# Reading a minibinder's interface with a response regulator

Target, a two-component response regulator from Rhodospirillales (possibly one domain of it): MAGPARIMVIEDEPLIAMGIQMMLEGLGHEVPAVVDCAADAVAAAARERFDLVLADVRLKGDEDGIHAVERILALQPVAVLFLTGNPDELRLRGFDHMPVLAKPFVPASLERALKRLLAPI

Starting design, an 80-residue minibinder: NLLEELDIELTPEEKELRKQLFPRFAKLYKKIGWSDEEFARRIVKAYTTLFGSDDPKERKRLERFFSKIAADFIEYVKKQ

The site includes a target helix carrying Pro14, Leu15, Ile16, Met18, Gly19, Ile20, Met22 and Met23, a largely nonpolar stretch flanked by Glu13 and Glu25. Beside it lie target residues Lys103 to Pro107, mostly in a loop.

All structures and changes in binding here are computed, not measured. Every mutation is in the binder, and each variant is built from and compared with the running best, initially the starting design.

## Variant 1

In the binder's first helix, Arg24 lies against target Met18 and Met22 and forms a salt bridge with Glu25. In its second, Tyr47 hydrogen-bonds to the backbone of target Leu15 and Gly19. Do Arg24Tyr and Tyr47Met make the association less stable?

Result: No, it is predicted to become more stable, and this becomes the running best. Tyr24 retains the methionine contacts and hydrogen-bonds to target Glu25, while Met47 meets Leu15 without the old hydrogen bonds. A ring with a polar tip plausibly suits this partly oily, partly charged edge, though either mutation could be responsible.

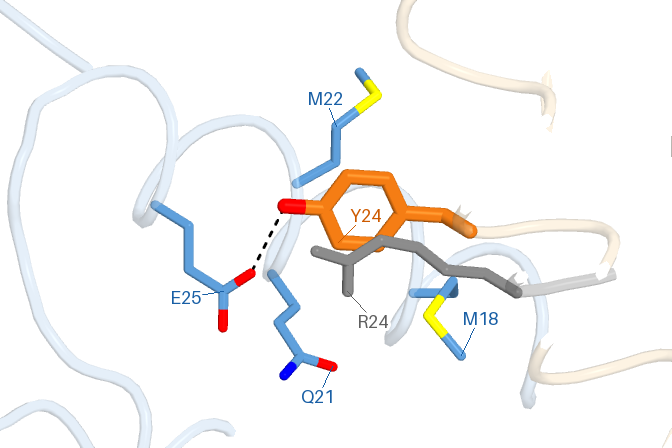
Arg24Tyr near target Met18, Gln21, Met22 and Glu25, with the old side chain gray, the new one orange and target residues blue. Only one of the repeated predictions is pictured each time, with dashes for its possible hydrogen bonds; the text follows the consensus of the predictions, so the two can differ.

## Variant 2

Binder Leu21 touches target Met22, Phe39 grazes Leu15, and Arg42 pairs with Glu13. Do Leu21Arg, Phe39His and Arg42Lys damage the interface?

Result: Yes, predicted binding suffers badly, and no reliable bound arrangement emerges. Lysine preserves the charge, so placing polar groups against target Met22 and Leu15 may be the greater problem.

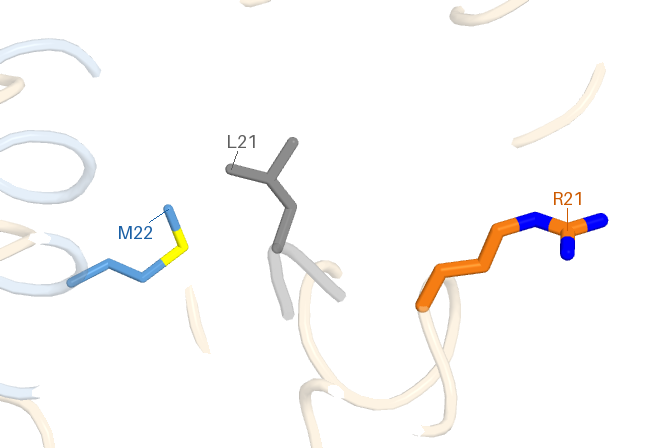
Leu21Arg, overlaid on the earlier design's pose, beside target Met22.

## Variant 3

Binder Leu28 contacts target Pro14 and Leu15, Ile43 contacts Leu15, and Leu50 nestles among Gly19, Ile20, Met23 and Phe105. Does the variant with Leu28Ile, Ile43Met and Leu50Tyr hold on more tightly?

Result: Seemingly not; its predicted grip loosens greatly, and its placement is uncertain. Tyrosine may fit poorly into leucine's nonpolar niche, though the other mutations could contribute.

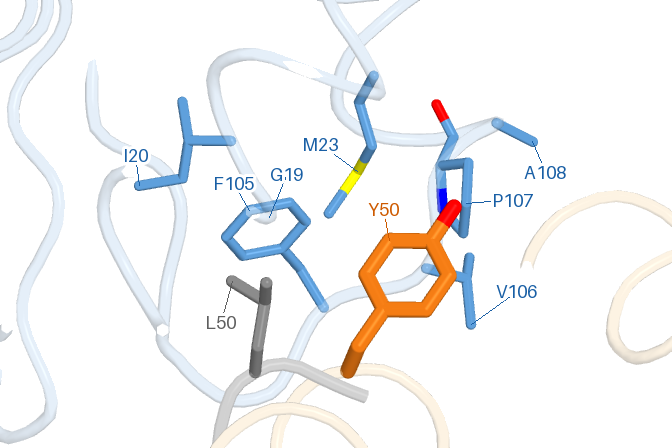
Leu50Tyr, overlaid on the earlier pose, near target Gly19, Ile20, Met23 and Phe105.

## Variant 4

Binder Tyr24 spans target Met18, Met22 and Glu25, while Thr48 skims Pro104. How do Tyr24Ser and Thr48Phe change binding?

Result: They erode predicted binding. Ser24 reaches only target Met18, Phe48 adds no substantial contact, and binder Trp34 and Ile43 slip off target Leu15. Serine is probably too short to replace the ring.

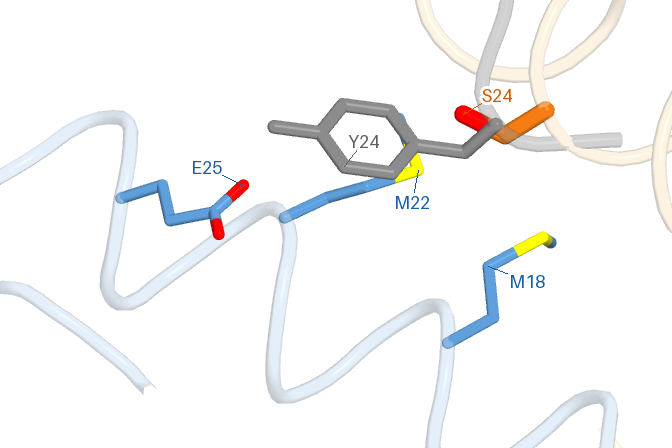
Tyr24Ser beside target Met18, Met22 and Glu25.

## Variant 5

Binder Phe39 borders target Leu15, Arg42 pairs with Glu13, and Leu50 sits between the target's helix and Phe105. Would Phe39Met, Arg42Gly and Leu50Lys hurt the binder's grip?

Result: Yes, they are expected to weaken it severely, leaving no dependable model of the complex. Glycine cannot form the salt bridge, and lysine brings charge to an oily niche; either could be costly.

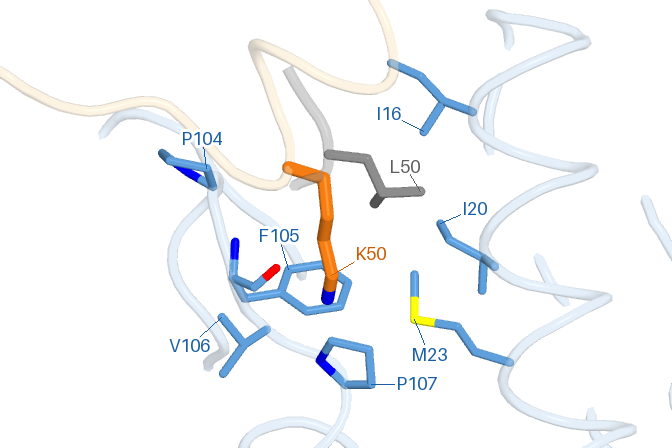
Leu50Lys, overlaid on the earlier pose, near target Ile16, Ile20, Met23 and Phe105.

## Variant 6

Binder Gln20 brushes target Met22, Tyr24 hydrogen-bonds to Glu25, Ile43 meets Leu15, and Thr48 skims Pro104. Do Gln20Tyr, Tyr24Met, Ile43Met and Thr48Met destabilize the association?

Result: Yes, it is predicted to become much less stable. The binder shifts, bringing Tyr20 to target Pro107 and Met24 to Gly19 and Met22. The hydrogen bond disappears, binder Leu21 leaves target Met22, and binder Leu28 and Ile32 leave target Pro14. The new contacts apparently cannot compensate.

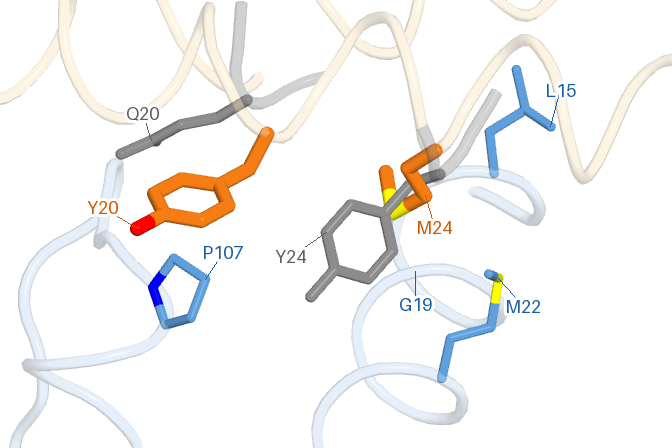
Tyr24Met and Gln20Tyr, with the old binder overlaid on the new pose, near target Leu15, Gly19, Met22 and Pro107.

## Variant 7

Binder Phe39 grazes target Leu15, Leu50 fills the niche by Phe105, and Phe51, in the following loop, covers Met23 and Pro107. Do Phe39Leu, Leu50Val and Phe51Pro damage the interface?

Result: Yes, modelled binding suffers greatly, with no trustworthy placement. All three side chains shrink, and proline constrains the backbone, so nonpolar character alone seems insufficient.

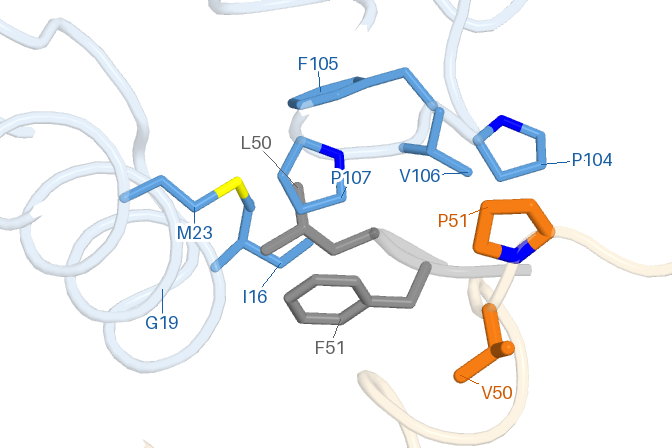
Leu50Val and Phe51Pro, overlaid on the earlier pose, near target Met23, Phe105 and Pro107.

## Variant 8

In the binder's first helix, Leu17 lightly contacts target Met22 and Phe25 rests against Leu15. Does the variant with Leu17Tyr and Phe25Met hold on more tightly?

Result: Seemingly not; its computed grip loosens. Tyr17 engages target Met22 more fully, but Met25 meets Met18 instead of Leu15. Losing the ring against that leucine may outweigh the gain.

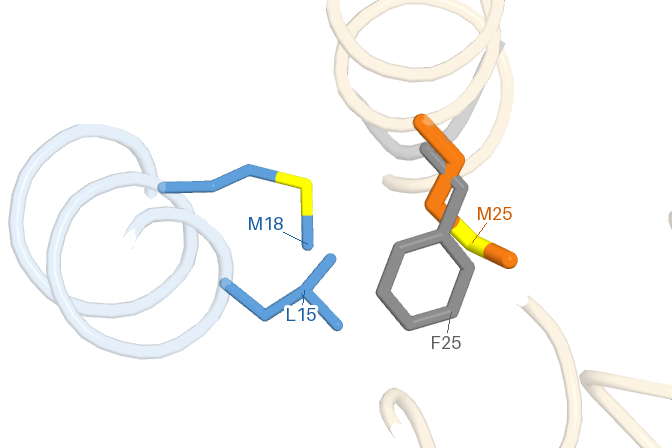
Phe25Met beside target Leu15 and Met18.

## Variant 9

Binder Gln20 only brushes target Met22, while Phe51 covers Met23 and Pro107. How do Gln20Arg and Phe51Tyr change binding?

Result: They boost predicted binding and are carried forward. Arg20 lies along target Met22 and hydrogen-bonds to its backbone, and Tyr51 preserves the ring's contacts, although binder Leu50 loses target Ile20. Arginine's long reach may supply the gain, but its effect is not isolated.

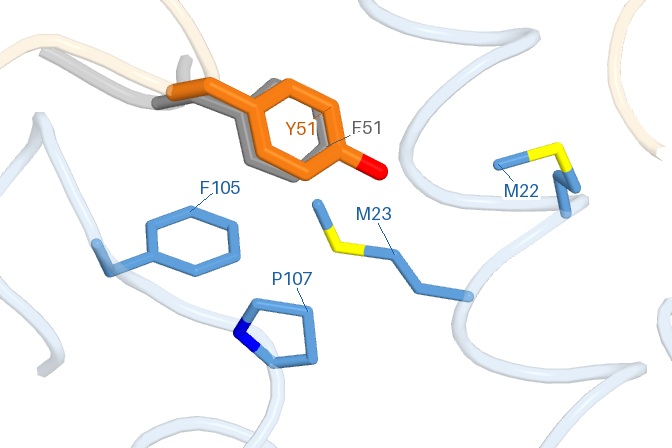
Phe51Tyr near target Met22, Met23, Phe105 and Pro107.

## Variant 10

In the binder's second helix, Asp36 makes no lasting target contact, Ala46 touches target Leu15, and Thr49 touches Ile16. Would Asp36Pro, Ala46Ser and Thr49Ala hurt the grip?

Result: No, they are predicted to improve it, and all three stay. Ser46 hydrogen-bonds to target Glu13, Ala49 just skims Pro104, and Pro36 remains off the interface. Binder Leu28 gains target Met18, and binder Phe39 engages target Leu15 as Trp34 leaves it. A small hydroxyl-bearing residue plausibly suits the spot beside the glutamate.

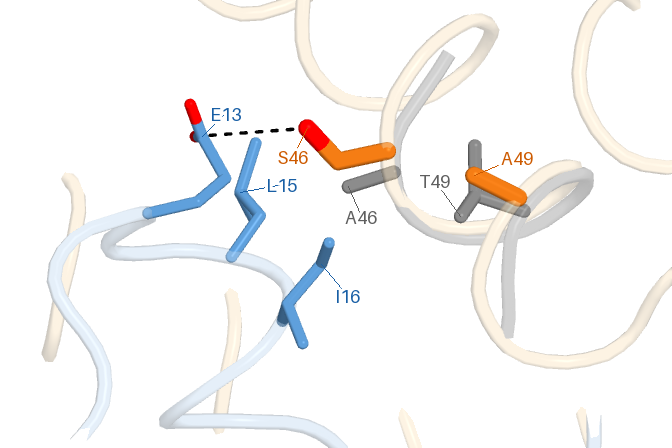
Ala46Ser and Thr49Ala near target Glu13, Leu15 and Ile16.

## Variant 11

Binder Arg20 bonds to the backbone of target Met22. Leu50 contacts target Ile16, Gly19, Met23 and Phe105, and shares a backbone hydrogen bond with Phe105. Do Arg20Gln and Leu50Glu make the association less stable?

Result: Yes, far less stable by prediction, with no credible bound arrangement. Earlier designs tolerate Gln20, so the likelier cause is glutamate's charge in a nonpolar niche.

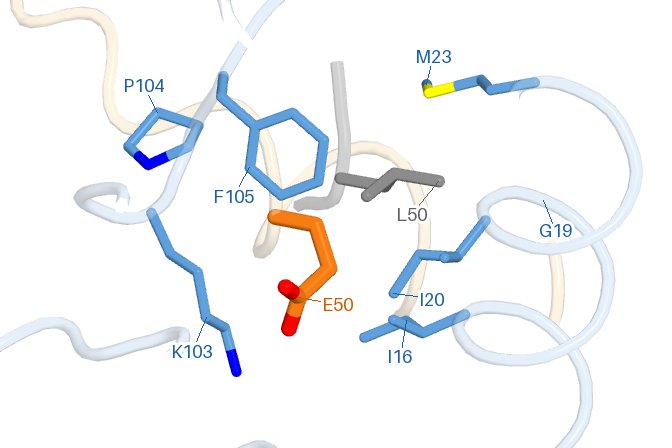
Leu50Glu, overlaid on the earlier pose, near target Ile16, Gly19, Met23 and Phe105.

## Variant 12

Binder Ile32 touches target Pro14, whereas Glu4 and Leu6, in a loop, and Ala40, in the second helix, have no consistent target contact. Do Glu4Pro, Leu6Ala, Ile32Val and Ala40Gly damage the interface?

Result: No, they are predicted to benefit binding, giving a new running best. Val32 only grazes target Pro14, and the other three remain off the interface. Elsewhere, binder Ser46 meets target Leu15, Leu50 regains Ile20, and Gly52 adds a backbone hydrogen bond to Phe105. The binder may settle differently, but the mutated residues' own contacts do not explain the gain.

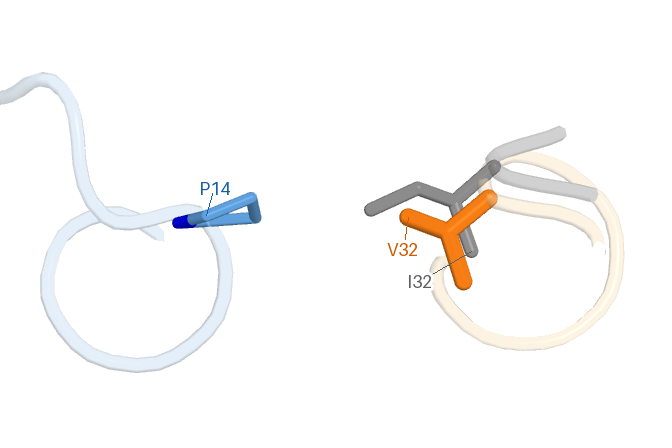
Ile32Val beside target Pro14.

## Variant 13

Binder Tyr24 hydrogen-bonds to target Glu25, Met47 contacts Leu15 and Met18, and Ala49 lightly touches Ile16, Lys103 and Pro104. Does the variant with Tyr24Lys, Met47Phe and Ala49Thr hold on more tightly?

Result: Seemingly not; its modelled grip loosens. Lys24 keeps the target's methionines but misses Glu25, despite their opposite charges. Phe47 trades target Met18 for Gly19, and Thr49 presses against Ile16 and Lys103. Binder Ser46 also stops bonding to target Glu13, so lost polar contacts may explain the decline.

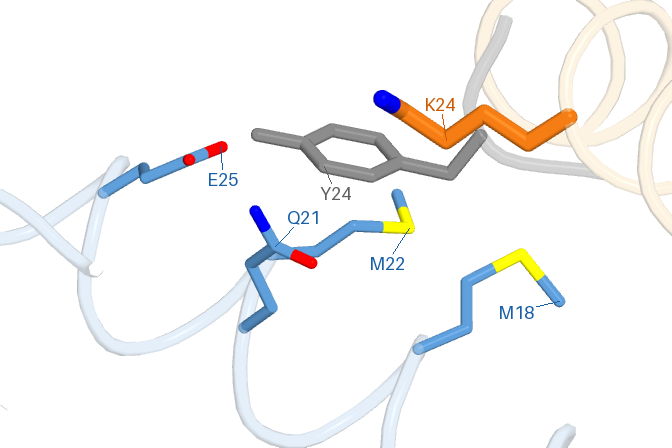
Tyr24Lys near target Met18, Gln21, Met22 and Glu25.

## Variant 14

Binder Ile43 rests against target Leu15, and Leu50 sits among Gly19, Ile20, Met23 and Phe105. How do Ile43Phe and Leu50Phe change binding?

Result: They sharply erode predicted binding. Both rings make nonpolar contacts, but position 50 loses its backbone bond to target Phe105. Binder Arg42 loses target Glu13, Phe25 loses Leu15, and Met47 loses Met18. The added bulk may disturb the fit across the interface.

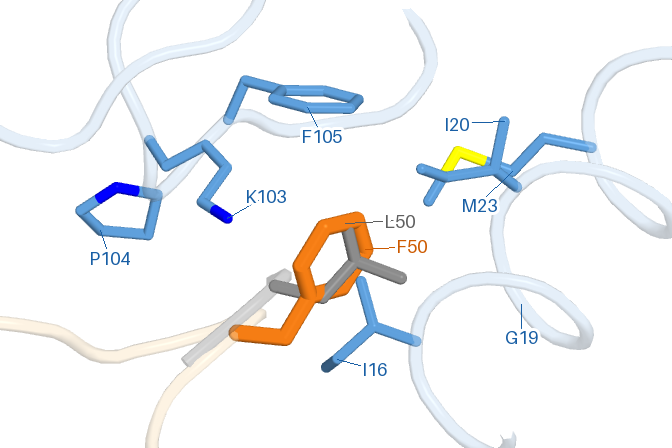
Leu50Phe near target Ile16, Gly19, Ile20, Met23 and Phe105.

## Variant 15

Binder Leu21 contacts target Met22, and Ala49 skims Ile16, Lys103 and Pro104. Would Leu21Gln and Ala49His hurt the grip?

Result: Yes, they are expected to weaken it. Both new residues keep the same neighbors, but the backbone bond between binder Gly52 and target Phe105 disappears. Glutamine may suit methionine less well, or histidine may nudge the binder's loop.

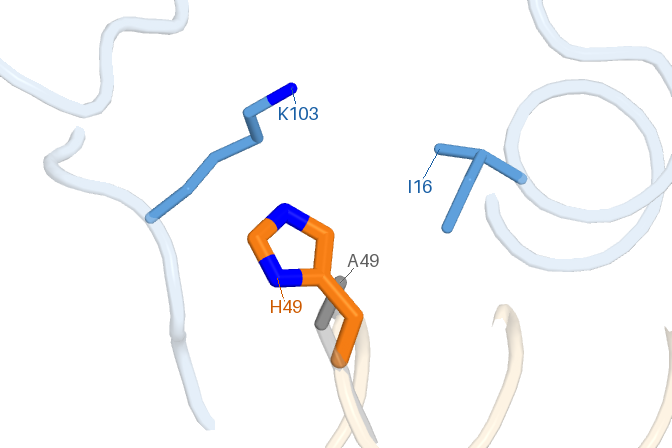
Ala49His beside target Ile16 and Lys103.

## Variant 16

In the binder's loops, Trp34 touches target Pro14, and Tyr51 covers Met23 and Pro107. Do Trp34Met and Tyr51Lys destabilize the association?

Result: Yes, its computed stability falls steeply. Met34 has no steady hold on the target, while Lys51 retains tyrosine's neighbors. Flexible chains probably substitute poorly for broad rings against these nonpolar surfaces.

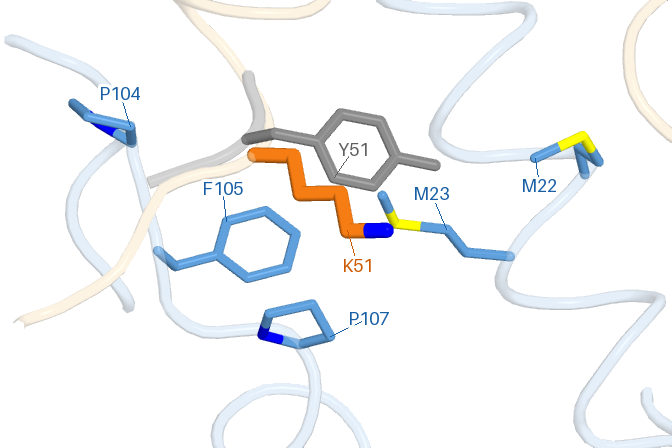
Tyr51Lys near target Met22, Met23, Phe105 and Pro107.

## Variant 17

Binder Ala49 lightly touches target Ile16, Lys103 and Pro104, while Leu50 links the target's helix to Phe105. Do Ala49Ile and Leu50Gln damage the interface?

Result: Yes, binding is predicted to suffer. Ile49 merely grazes target Pro104, and Gln50 contacts only Ile16 and Met23. Both backbone bonds to target Phe105 vanish, suggesting that a polar side chain seats this segment poorly.

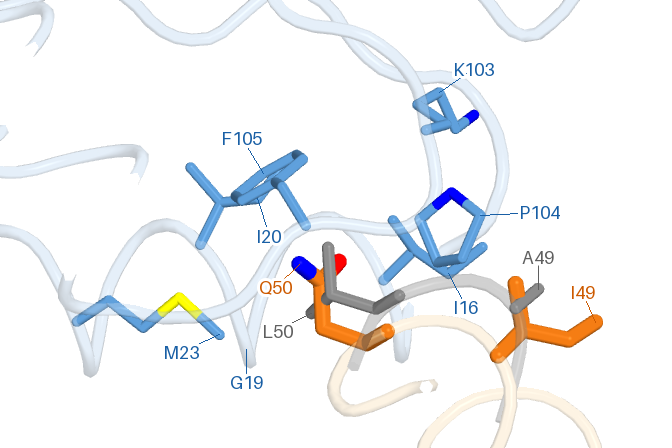
Leu50Gln and Ala49Ile near target Ile16, Met23, Pro104 and Phe105.

## Variant 18

Binder Leu21 meets target Met22, Phe39 meets Leu15, Leu50 occupies the niche by Phe105, and Tyr51 covers Met23 and Pro107. Does the variant with Leu21Trp, Phe39Trp, Leu50Val and Tyr51Leu hold on more tightly?

Result: Seemingly not; its predicted grip loosens greatly. Trp21 spreads onto target Met18 and Gly19, Trp39 stays against Leu15, and Leu51 adds Phe105. Val50 keeps its backbone bond but loses target Gly19, Ile20 and Met23, meeting Ile16 and Lys103 instead. Extra contact elsewhere may not make up for an underfilled niche.

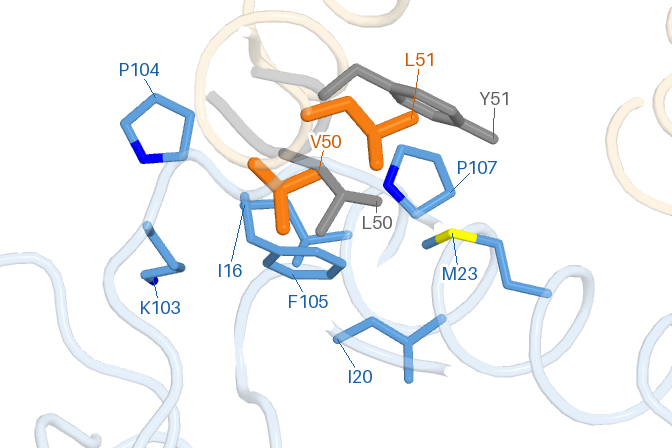
Leu50Val and Tyr51Leu near target Ile16, Met23, Lys103, Phe105 and Pro107.

## The overall best design

Variant 12 is the overall best, predicted to bind far better than the starting design, with a confidently modelled interface. It carries Glu4Pro, Leu6Ala, Gln20Arg, Arg24Tyr, Ile32Val, Asp36Pro, Ala40Gly, Ala46Ser, Tyr47Met, Thr49Ala and Phe51Tyr.

Its sequence: NLLPEADIELTPEEKELRKRLFPYFAKLYKKVGWSPEEFGRRIVKSMTALYGSDDPKERKRLERFFSKIAADFIEYVKKQ

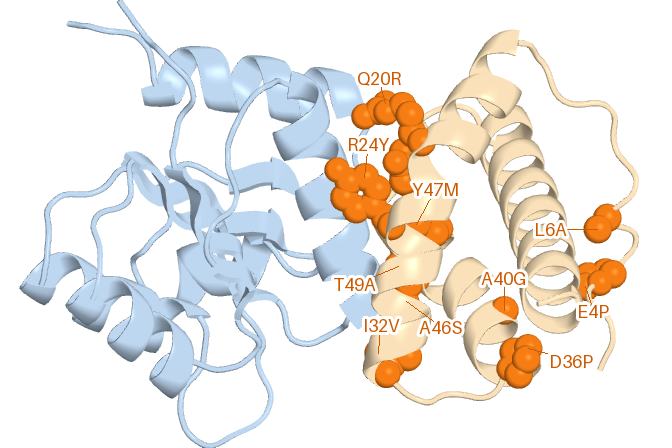
The whole final complex, with the target pale blue, the binder pale orange and side chains that differ from the start as orange spheres.

## What this target wants

Because mutations always come in groups, preferences at individual positions are inferences.

The predictions favor leucine at binder position 50, filling the niche formed by target Gly19, Ile20, Met23 and Phe105, with backbone hydrogen bonds from binder positions 50 and 52 to Phe105. They also favor an aromatic ring at 51, over target Met23 and Pro107, and a small residue at 49.

Along the target's helix, they favor nonpolar cover: binder Phe25, Leu28, Phe39, Ile43 and Met47 around target Leu15, Trp34 against Pro14, and Leu21 against Met22. Polar groups fit at the edges, with binder Arg42 and Ser46 engaging target Glu13, and Tyr24 reaching Glu25 while covering Met18 and Met22.

The predictions argue against charged or polar replacements at binder positions 21 and 50, against larger or smaller side chains at 50, and against giving up the rings at 24, 25, 34, 39 and 51. They favor a close fit over added bulk.